Q: What is the target, and where is its site?

A: It is the FAD assembly factor SdhE from an unclassified Sandarakinorhabdus, possibly just one domain of it. The site spans helices and loops, with exposed hydrophobic side chains bordered by charged ones.

Q: The target sequence is: MSHDHRLRRLNFRAWHRGTKEADLLIGGFATRYAAGWNDAELRWFEAILDEQDVDVMGWAFGTIAVPPAFQGPLMDDLKKLDYVAVAMR

The starting binder, a 122-residue nanobody, is: QVQLVESGGGLVQAGGSLRLSCAASGLNGIILVAGWFRQAPGKEREFVAAINVEGGTKYADSVKGRFTISRDNSKNTQYLQMNSLKPEDTAVYYCAAFTLLLSGGGLARLYWGQGTQVTVSS

How do they meet?

A: Numbering runs sequentially along each chain, not by an antibody scheme. The binder's CDR3 lies against the target's Glu21, Phe61, Val84 and Met88, while CDR1 reaches Phe61, Leu81 and Ala85. CDR2 touches Val86, and the framework meets Ala85, Met88 and Arg89. All structures and binding changes here come from computer prediction, with nothing measured at the bench.

Q: What does p.Glu54Asn do in the binder's CDR2?

A: Predicted binding is stronger, and this mutant becomes the incumbent, the best design so far. Neither side chain holds a steady target contact, though the binder's Val33 gains packing on the target's Val84. Removing a negative charge may help, but the contacts leave the cause unclear.

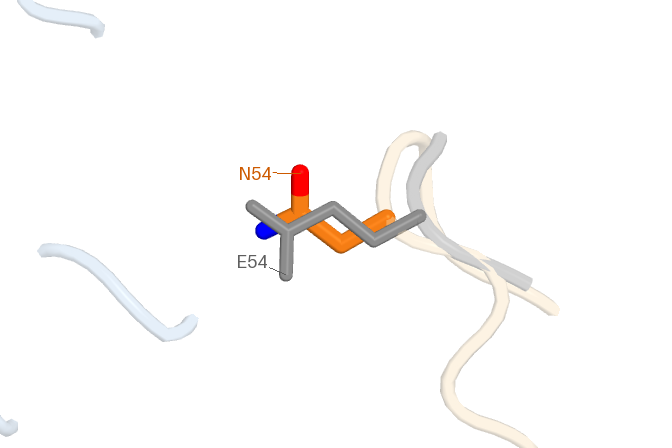
Close-up of p.Glu54Asn, with the old side chain gray and the new one orange; target residues, blue in these views, are too distant to appear here. Dashes in these pictures mark polar contacts in a single prediction; the text follows the consensus of the predictions, so the two can differ.

Q: And p.Phe98Tyr, in CDR3?

A: It ranks far worse. The incumbent's Phe98 sits among the target's Glu21, Leu24, Phe61, Val84 and Met88. With a hydroxyl added to the ring, no reliable pose emerges, so the cause cannot be traced.

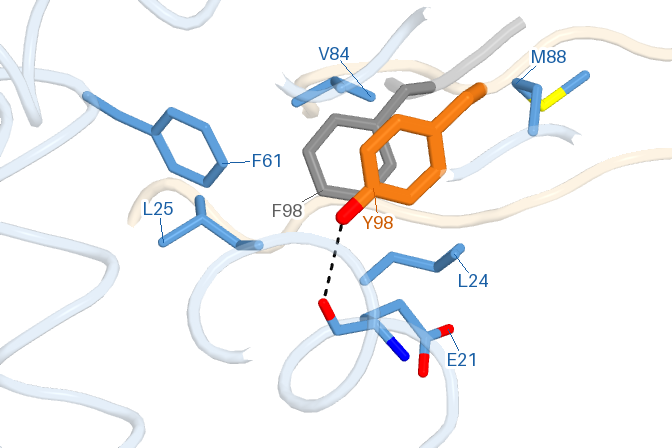
p.Phe98Tyr beside the target's Glu21, Leu24, Phe61, Val84 and Met88.

Q: How does p.Leu110Phe fare, further along CDR3?

A: Predicted binding is much weaker. Phenylalanine keeps leucine's contacts with the target's Glu21 and Met88 and adds Lys20 and Leu24. However, the binder's Arg45 loses its hydrogen bond to the target's Arg89 backbone, and Phe98 leaves Met88. The larger ring may disturb its neighbours.

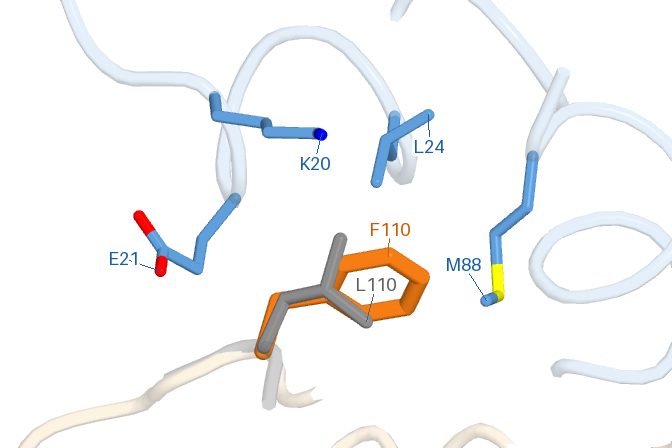
p.Leu110Phe with the target's Lys20, Glu21, Leu24 and Met88.

Q: What about p.Val33Trp in CDR1?

A: The predicted effect is strongly negative. Valine rests against the target's Val84 and Ala85, whereas the tryptophan mutant cannot be placed with confidence. The bulky indole probably lacks room there.

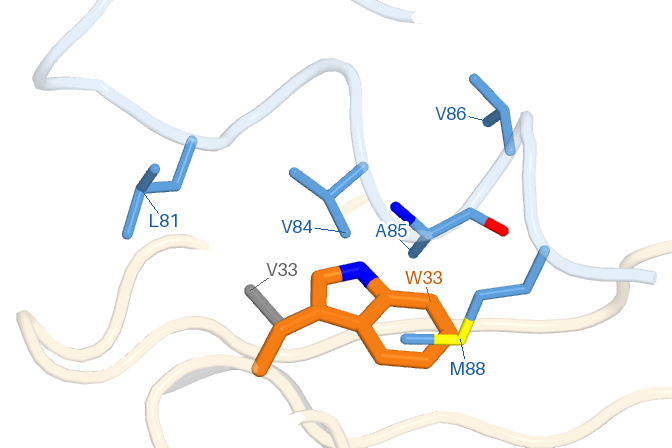
p.Val33Trp laid onto the incumbent's pose, near the target's Leu81, Val84 and Ala85.

Q: What happens with p.Phe98Leu?

A: Predicted binding is sharply reduced, and the pose becomes uncertain. Leucine is hydrophobic too, but may be unable to span the target's Leu24, Phe61, Val84 and Met88 as a flat ring does.

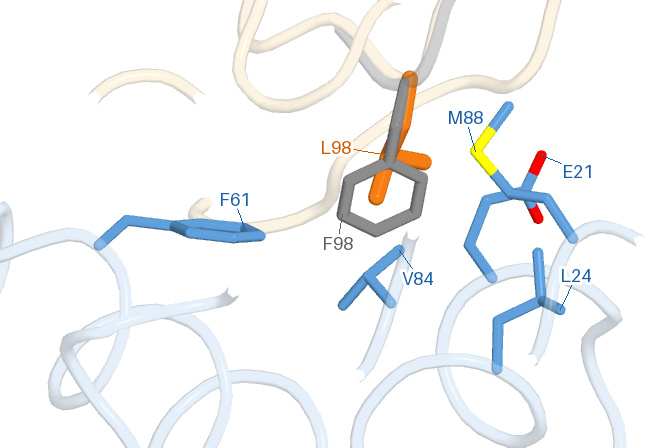
p.Phe98Leu among the target's Glu21, Leu24, Phe61, Val84 and Met88.

Q: How does p.Asn52Thr, in CDR2, compare?

A: It ranks far better and becomes the incumbent. Asparagine hydrogen-bonds to the target's Lys80 backbone; threonine instead packs against Leu81 and Asp82. The binder's Val33 gains contact with Leu81, while Phe98 loses Met88 and the binder's Lys58 comes near the target's like-charged Arg32. A compact, branched side chain may seat this region better, outweighing the lost bond.

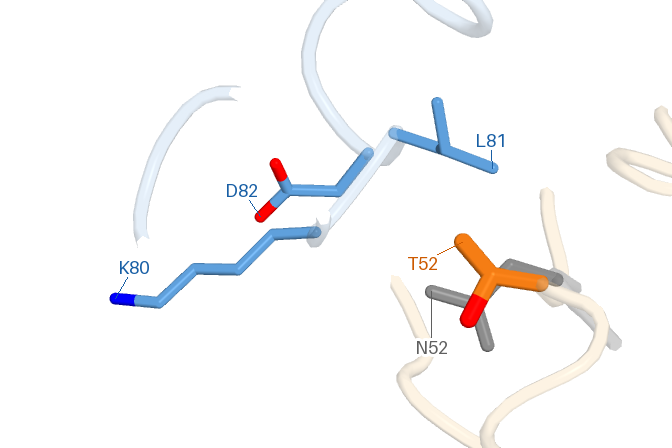
p.Asn52Thr beside the target's Lys80, Leu81 and Asp82.

Q: What comes of p.Lys58Met in CDR2 together with p.Phe98Tyr?

A: Predicted binding is improved, and both substitutions enter the incumbent. Methionine keeps lysine's contact with the target's Asp82, drops Val86 and removes the positive charge near Arg32. Tyr98 retains phenylalanine's packing, recovers Met88 and hydrogen-bonds to the Glu21 backbone. Either could contribute. Since tyrosine fares badly in the earlier background, its effect seems to depend on the surrounding binder residues.

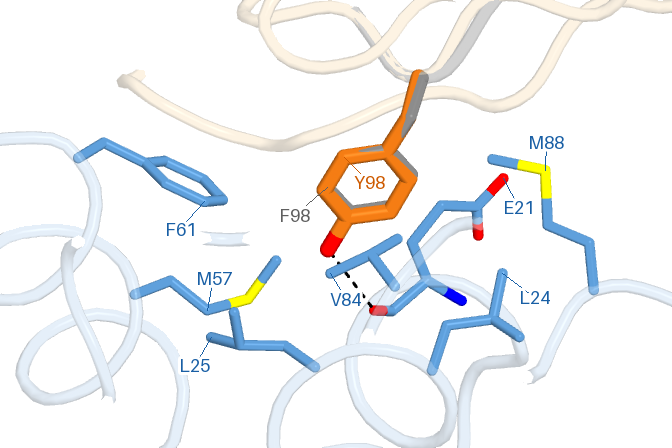
The p.Phe98Tyr substitution of this pair, with the target's Glu21, Leu24, Phe61, Val84 and Met88.

Q: And p.Gly106Leu with p.Leu110Arg, both in CDR3?

A: The pair is predicted to be very damaging. Gly106 only grazes the target's Phe61, and leucine there finds no steady contact. Arg110 keeps the backbone bond to the target's Glu21 but trades Met88 for the positively charged Lys20, while the binder's Met58 gains Val86. Repulsion or lost glycine flexibility could be responsible.

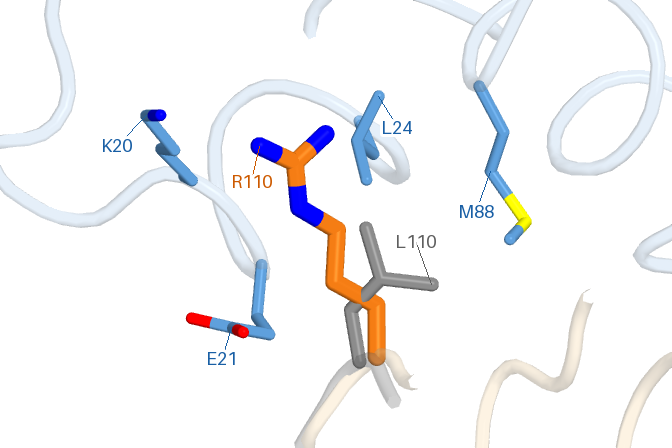
p.Leu110Arg with the target's Lys20, Glu21, Leu24 and Met88.

Q: What of p.Ala50Tyr in CDR2 with p.Leu100Tyr in CDR3?

A: Predicted binding is weaker. Ala50 just brushes the target's Ala85, whereas Tyr50 packs on Asp82, Ala85 and Val86 and hydrogen-bonds to the Asp82 backbone. Tyr100 keeps the target's Phe61 and adds Thr63. Yet the binder's Phe47 loses Ala85, and both Thr52 and Met58 lose Asp82. The new contacts may displace more useful ones, though neither substitution can be blamed alone.

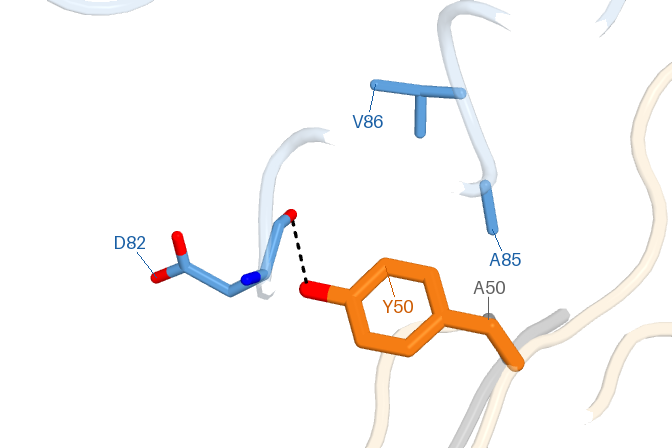
p.Ala50Tyr against the target's Asp82, Ala85 and Val86.

Q: How does p.Leu110His do?

A: Predicted binding is essentially unchanged, so leucine stays. Histidine preserves the backbone bond to the target's Glu21 and the packing on Met88, adding Lys20, Leu24 and further hydrogen bonding to Glu21. Its smaller, polar ring may fit more easily than phenylalanine's, but the extra contacts bring no net gain.

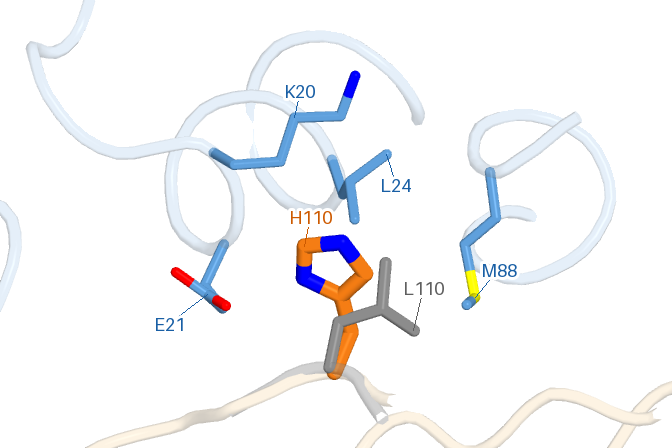
p.Leu110His with the target's Lys20, Glu21, Leu24 and Met88.

Q: What does p.Tyr98Arg do?

A: It ranks much worse and yields no dependable pose. The substitution removes the ring lying against the target's Leu24, Phe61, Val84 and Met88. A charge is probably costly in that hydrophobic setting, even with Glu21 nearby.

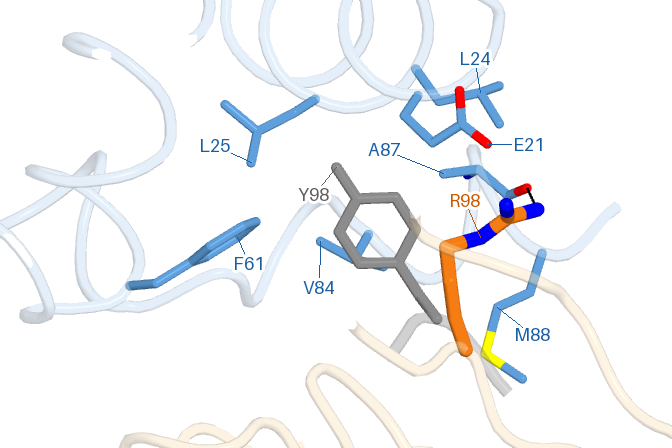
p.Tyr98Arg among the target's Glu21, Leu24, Phe61, Val84 and Met88.

Q: And p.Arg109Lys, in CDR3?

A: It is predicted to be tolerated, with no real gain, and the incumbent stands. Both positive side chains only skim the target's Glu21, which may explain the indifference. The binder's neighbouring Leu110 picks up contact with the target's Lys20.

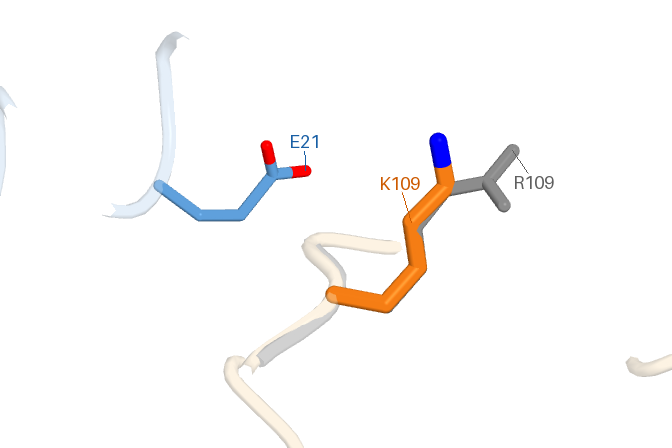
p.Arg109Lys near the target's Glu21.

Q: How does p.Tyr98Ala turn out?

A: Predicted binding is far weaker, with no trustworthy pose. A methyl group can replace neither tyrosine's broad packing nor its bond to the target's Glu21 backbone, and presumably leaves a cavity.

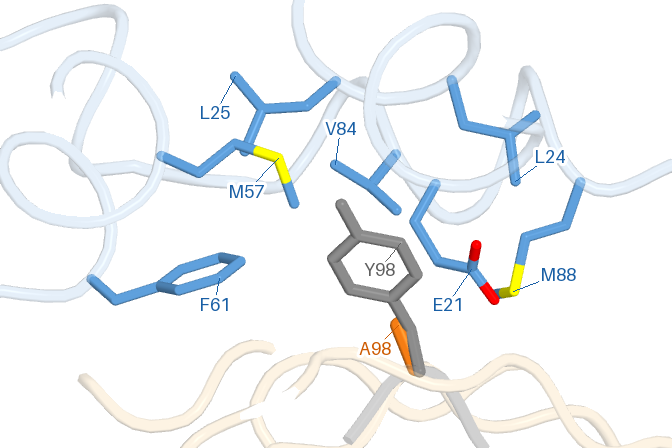
p.Tyr98Ala with the target's Glu21, Leu24, Phe61, Val84 and Met88.

Q: What about p.Thr52Asn with p.Tyr98Phe, restoring both starting residues?

A: The predicted effect is negative. Asn52 trades packing on the target's Asp82 for the bond to the Lys80 backbone. Phe98 packs as tyrosine does but lacks its bond to the target's Glu21, and the binder's Leu110 gains Lys20. The result fits the earlier preference for threonine, but does not isolate the hydroxyl's worth at position 98.

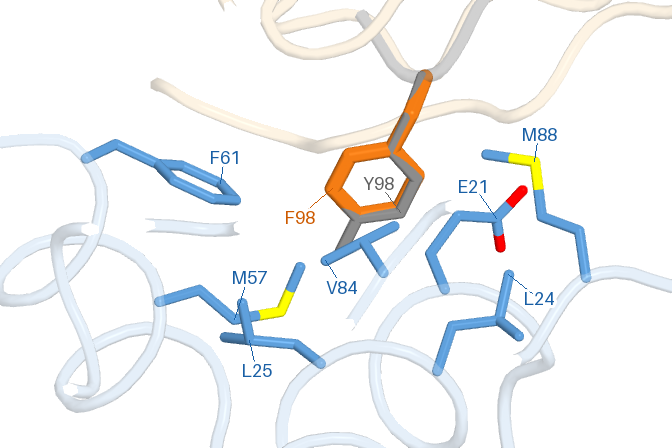
p.Tyr98Phe among the target's Glu21, Leu24, Phe61, Val84 and Met88.

Q: How do p.Leu32Val in CDR1 and p.Ala108Val in CDR3 fare together?

A: The mutant ranks about level with the incumbent and is not adopted. The binder's shorter Val32 keeps the target's Phe61 but loses Leu81, and Thr52 slips off Asp82. Val108 adds the target's Met57 to alanine's contacts with Glu21 and Phe61. Gains and losses may cancel, or both substitutions may matter little.

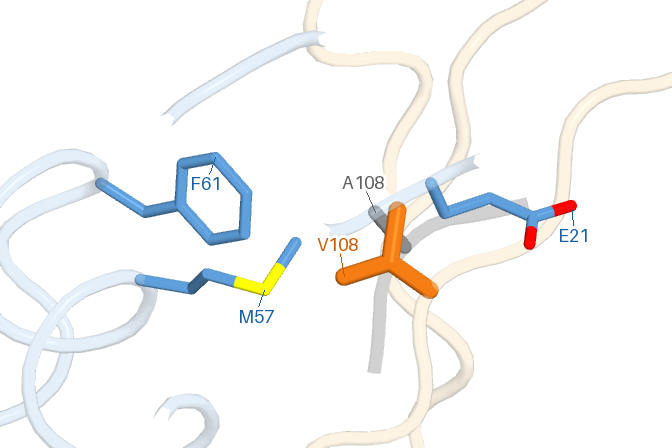
p.Ala108Val beside the target's Glu21, Met57 and Phe61.

Q: And p.Ala108Ile alone?

A: Predicted binding is reduced. Isoleucine also reaches the target's Met57 while keeping Glu21 and Phe61, but the binder's Leu32 loses the target's Leu81. This much bulk may shift the binder slightly out of place.

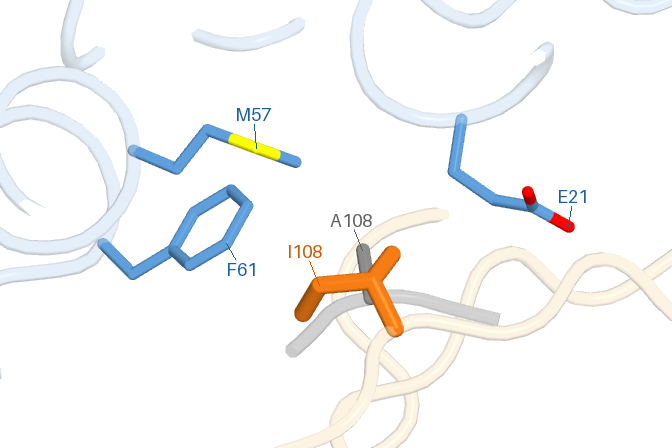
p.Ala108Ile beside the target's Glu21, Met57 and Phe61.

Q: What happens when p.Tyr98Arg comes with p.Gly105Ser in CDR3?

A: Predicted binding is again much weaker, and the pose is unresolved. In the incumbent, Gly105 makes only glancing contact with the target's Val54. Arginine in place of the Tyr98 ring does similar harm alone, so serine offers no evident rescue, and its own effect is unknown.

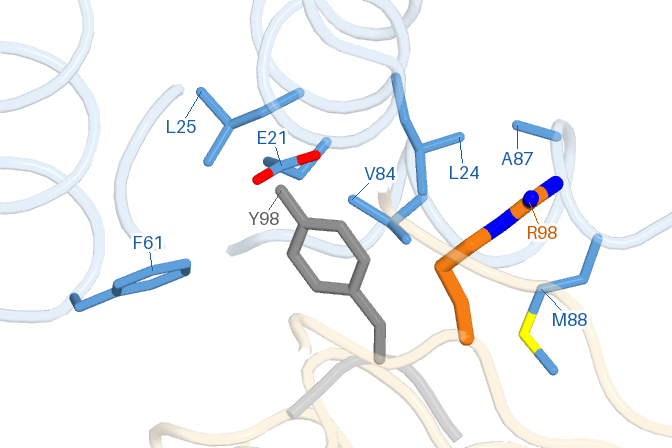
p.Tyr98Arg from this pair, with the target's Glu21, Leu24, Phe61, Val84 and Met88.

Q: What is the effect of p.Tyr98Asp?

A: It is predicted to be severely damaging, and no convincing pose forms. Aspartate removes the aromatic packing and would put a negative charge among hydrophobic side chains and beside the target's Glu21, both probably unfavorable.

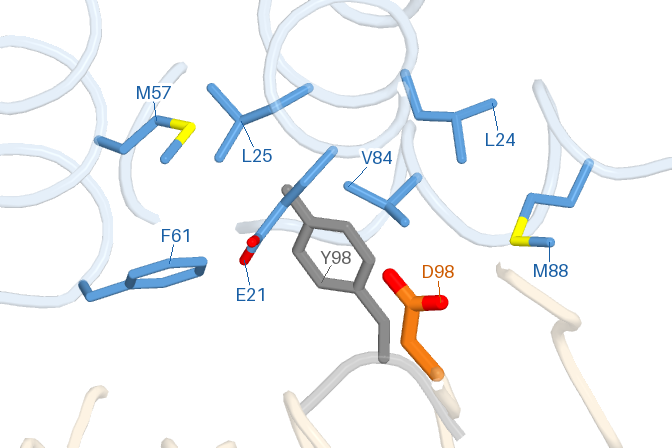
p.Tyr98Asp among the target's Glu21, Leu24, Phe61, Val84 and Met88.

Q: Which design is best overall?

A: It is the one carrying p.Asn52Thr, p.Glu54Asn, p.Lys58Met and p.Phe98Tyr. It ranks far better than the start and has a confidently predicted interface, in which the binder's Asn54 now hydrogen-bonds to the target's Lys79 backbone.

Its sequence is: QVQLVESGGGLVQAGGSLRLSCAASGLNGIILVAGWFRQAPGKEREFVAAITVNGGTMYADSVKGRFTISRDNSKNTQYLQMNSLKPEDTAVYYCAAYTLLLSGGGLARLYWGQGTQVTVSS

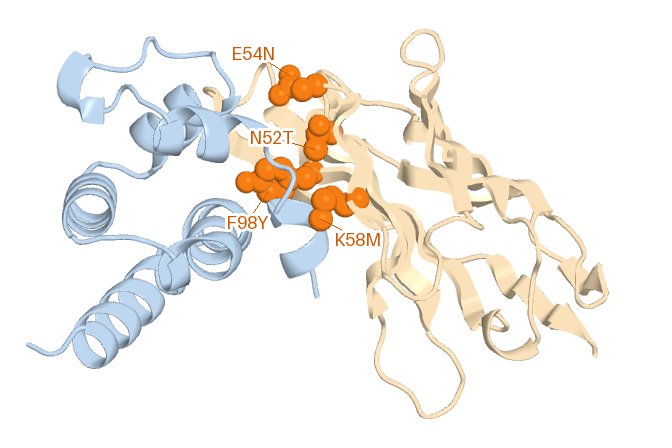
The whole final complex, with the target pale blue, the binder pale orange and side chains that differ from the start as orange spheres.

Q: So what does this target want from a binder?

A: The predictions favor an aromatic ring at binder position 98, set among the target's Leu24, Phe61, Val84 and Met88. Tyrosine also bonds to the Glu21 backbone, but succeeds only in a design with Thr52 and Met58. Leucine, alanine and charged residues there all lose the pose.

In CDR2, they favor compact threonine at 52 and asparagine over glutamate at 54, with uncharged methionine at 58 supported only as part of a pair. The binder's Leu32, Val33, Leu100 and Ala108 supply hydrophobic packing across the target's Phe61, Leu81, Val84 and Ala85. Framework residues Phe37, Phe47 and Trp112 cover the target's Ala85, Val86, Met88 and Arg89, though their importance is untested. Binder position 110 accepts leucine or histidine, keeping its backbone bond to the target's Glu21 and its contact with Met88.

The predictions argue against tryptophan at binder position 33, isoleucine at 108 and phenylalanine at 110, and less certainly against arginine at 110 and the paired tyrosines at 50 and 100. On this surface, extra bulk tends to gain contacts at the expense of those already in place.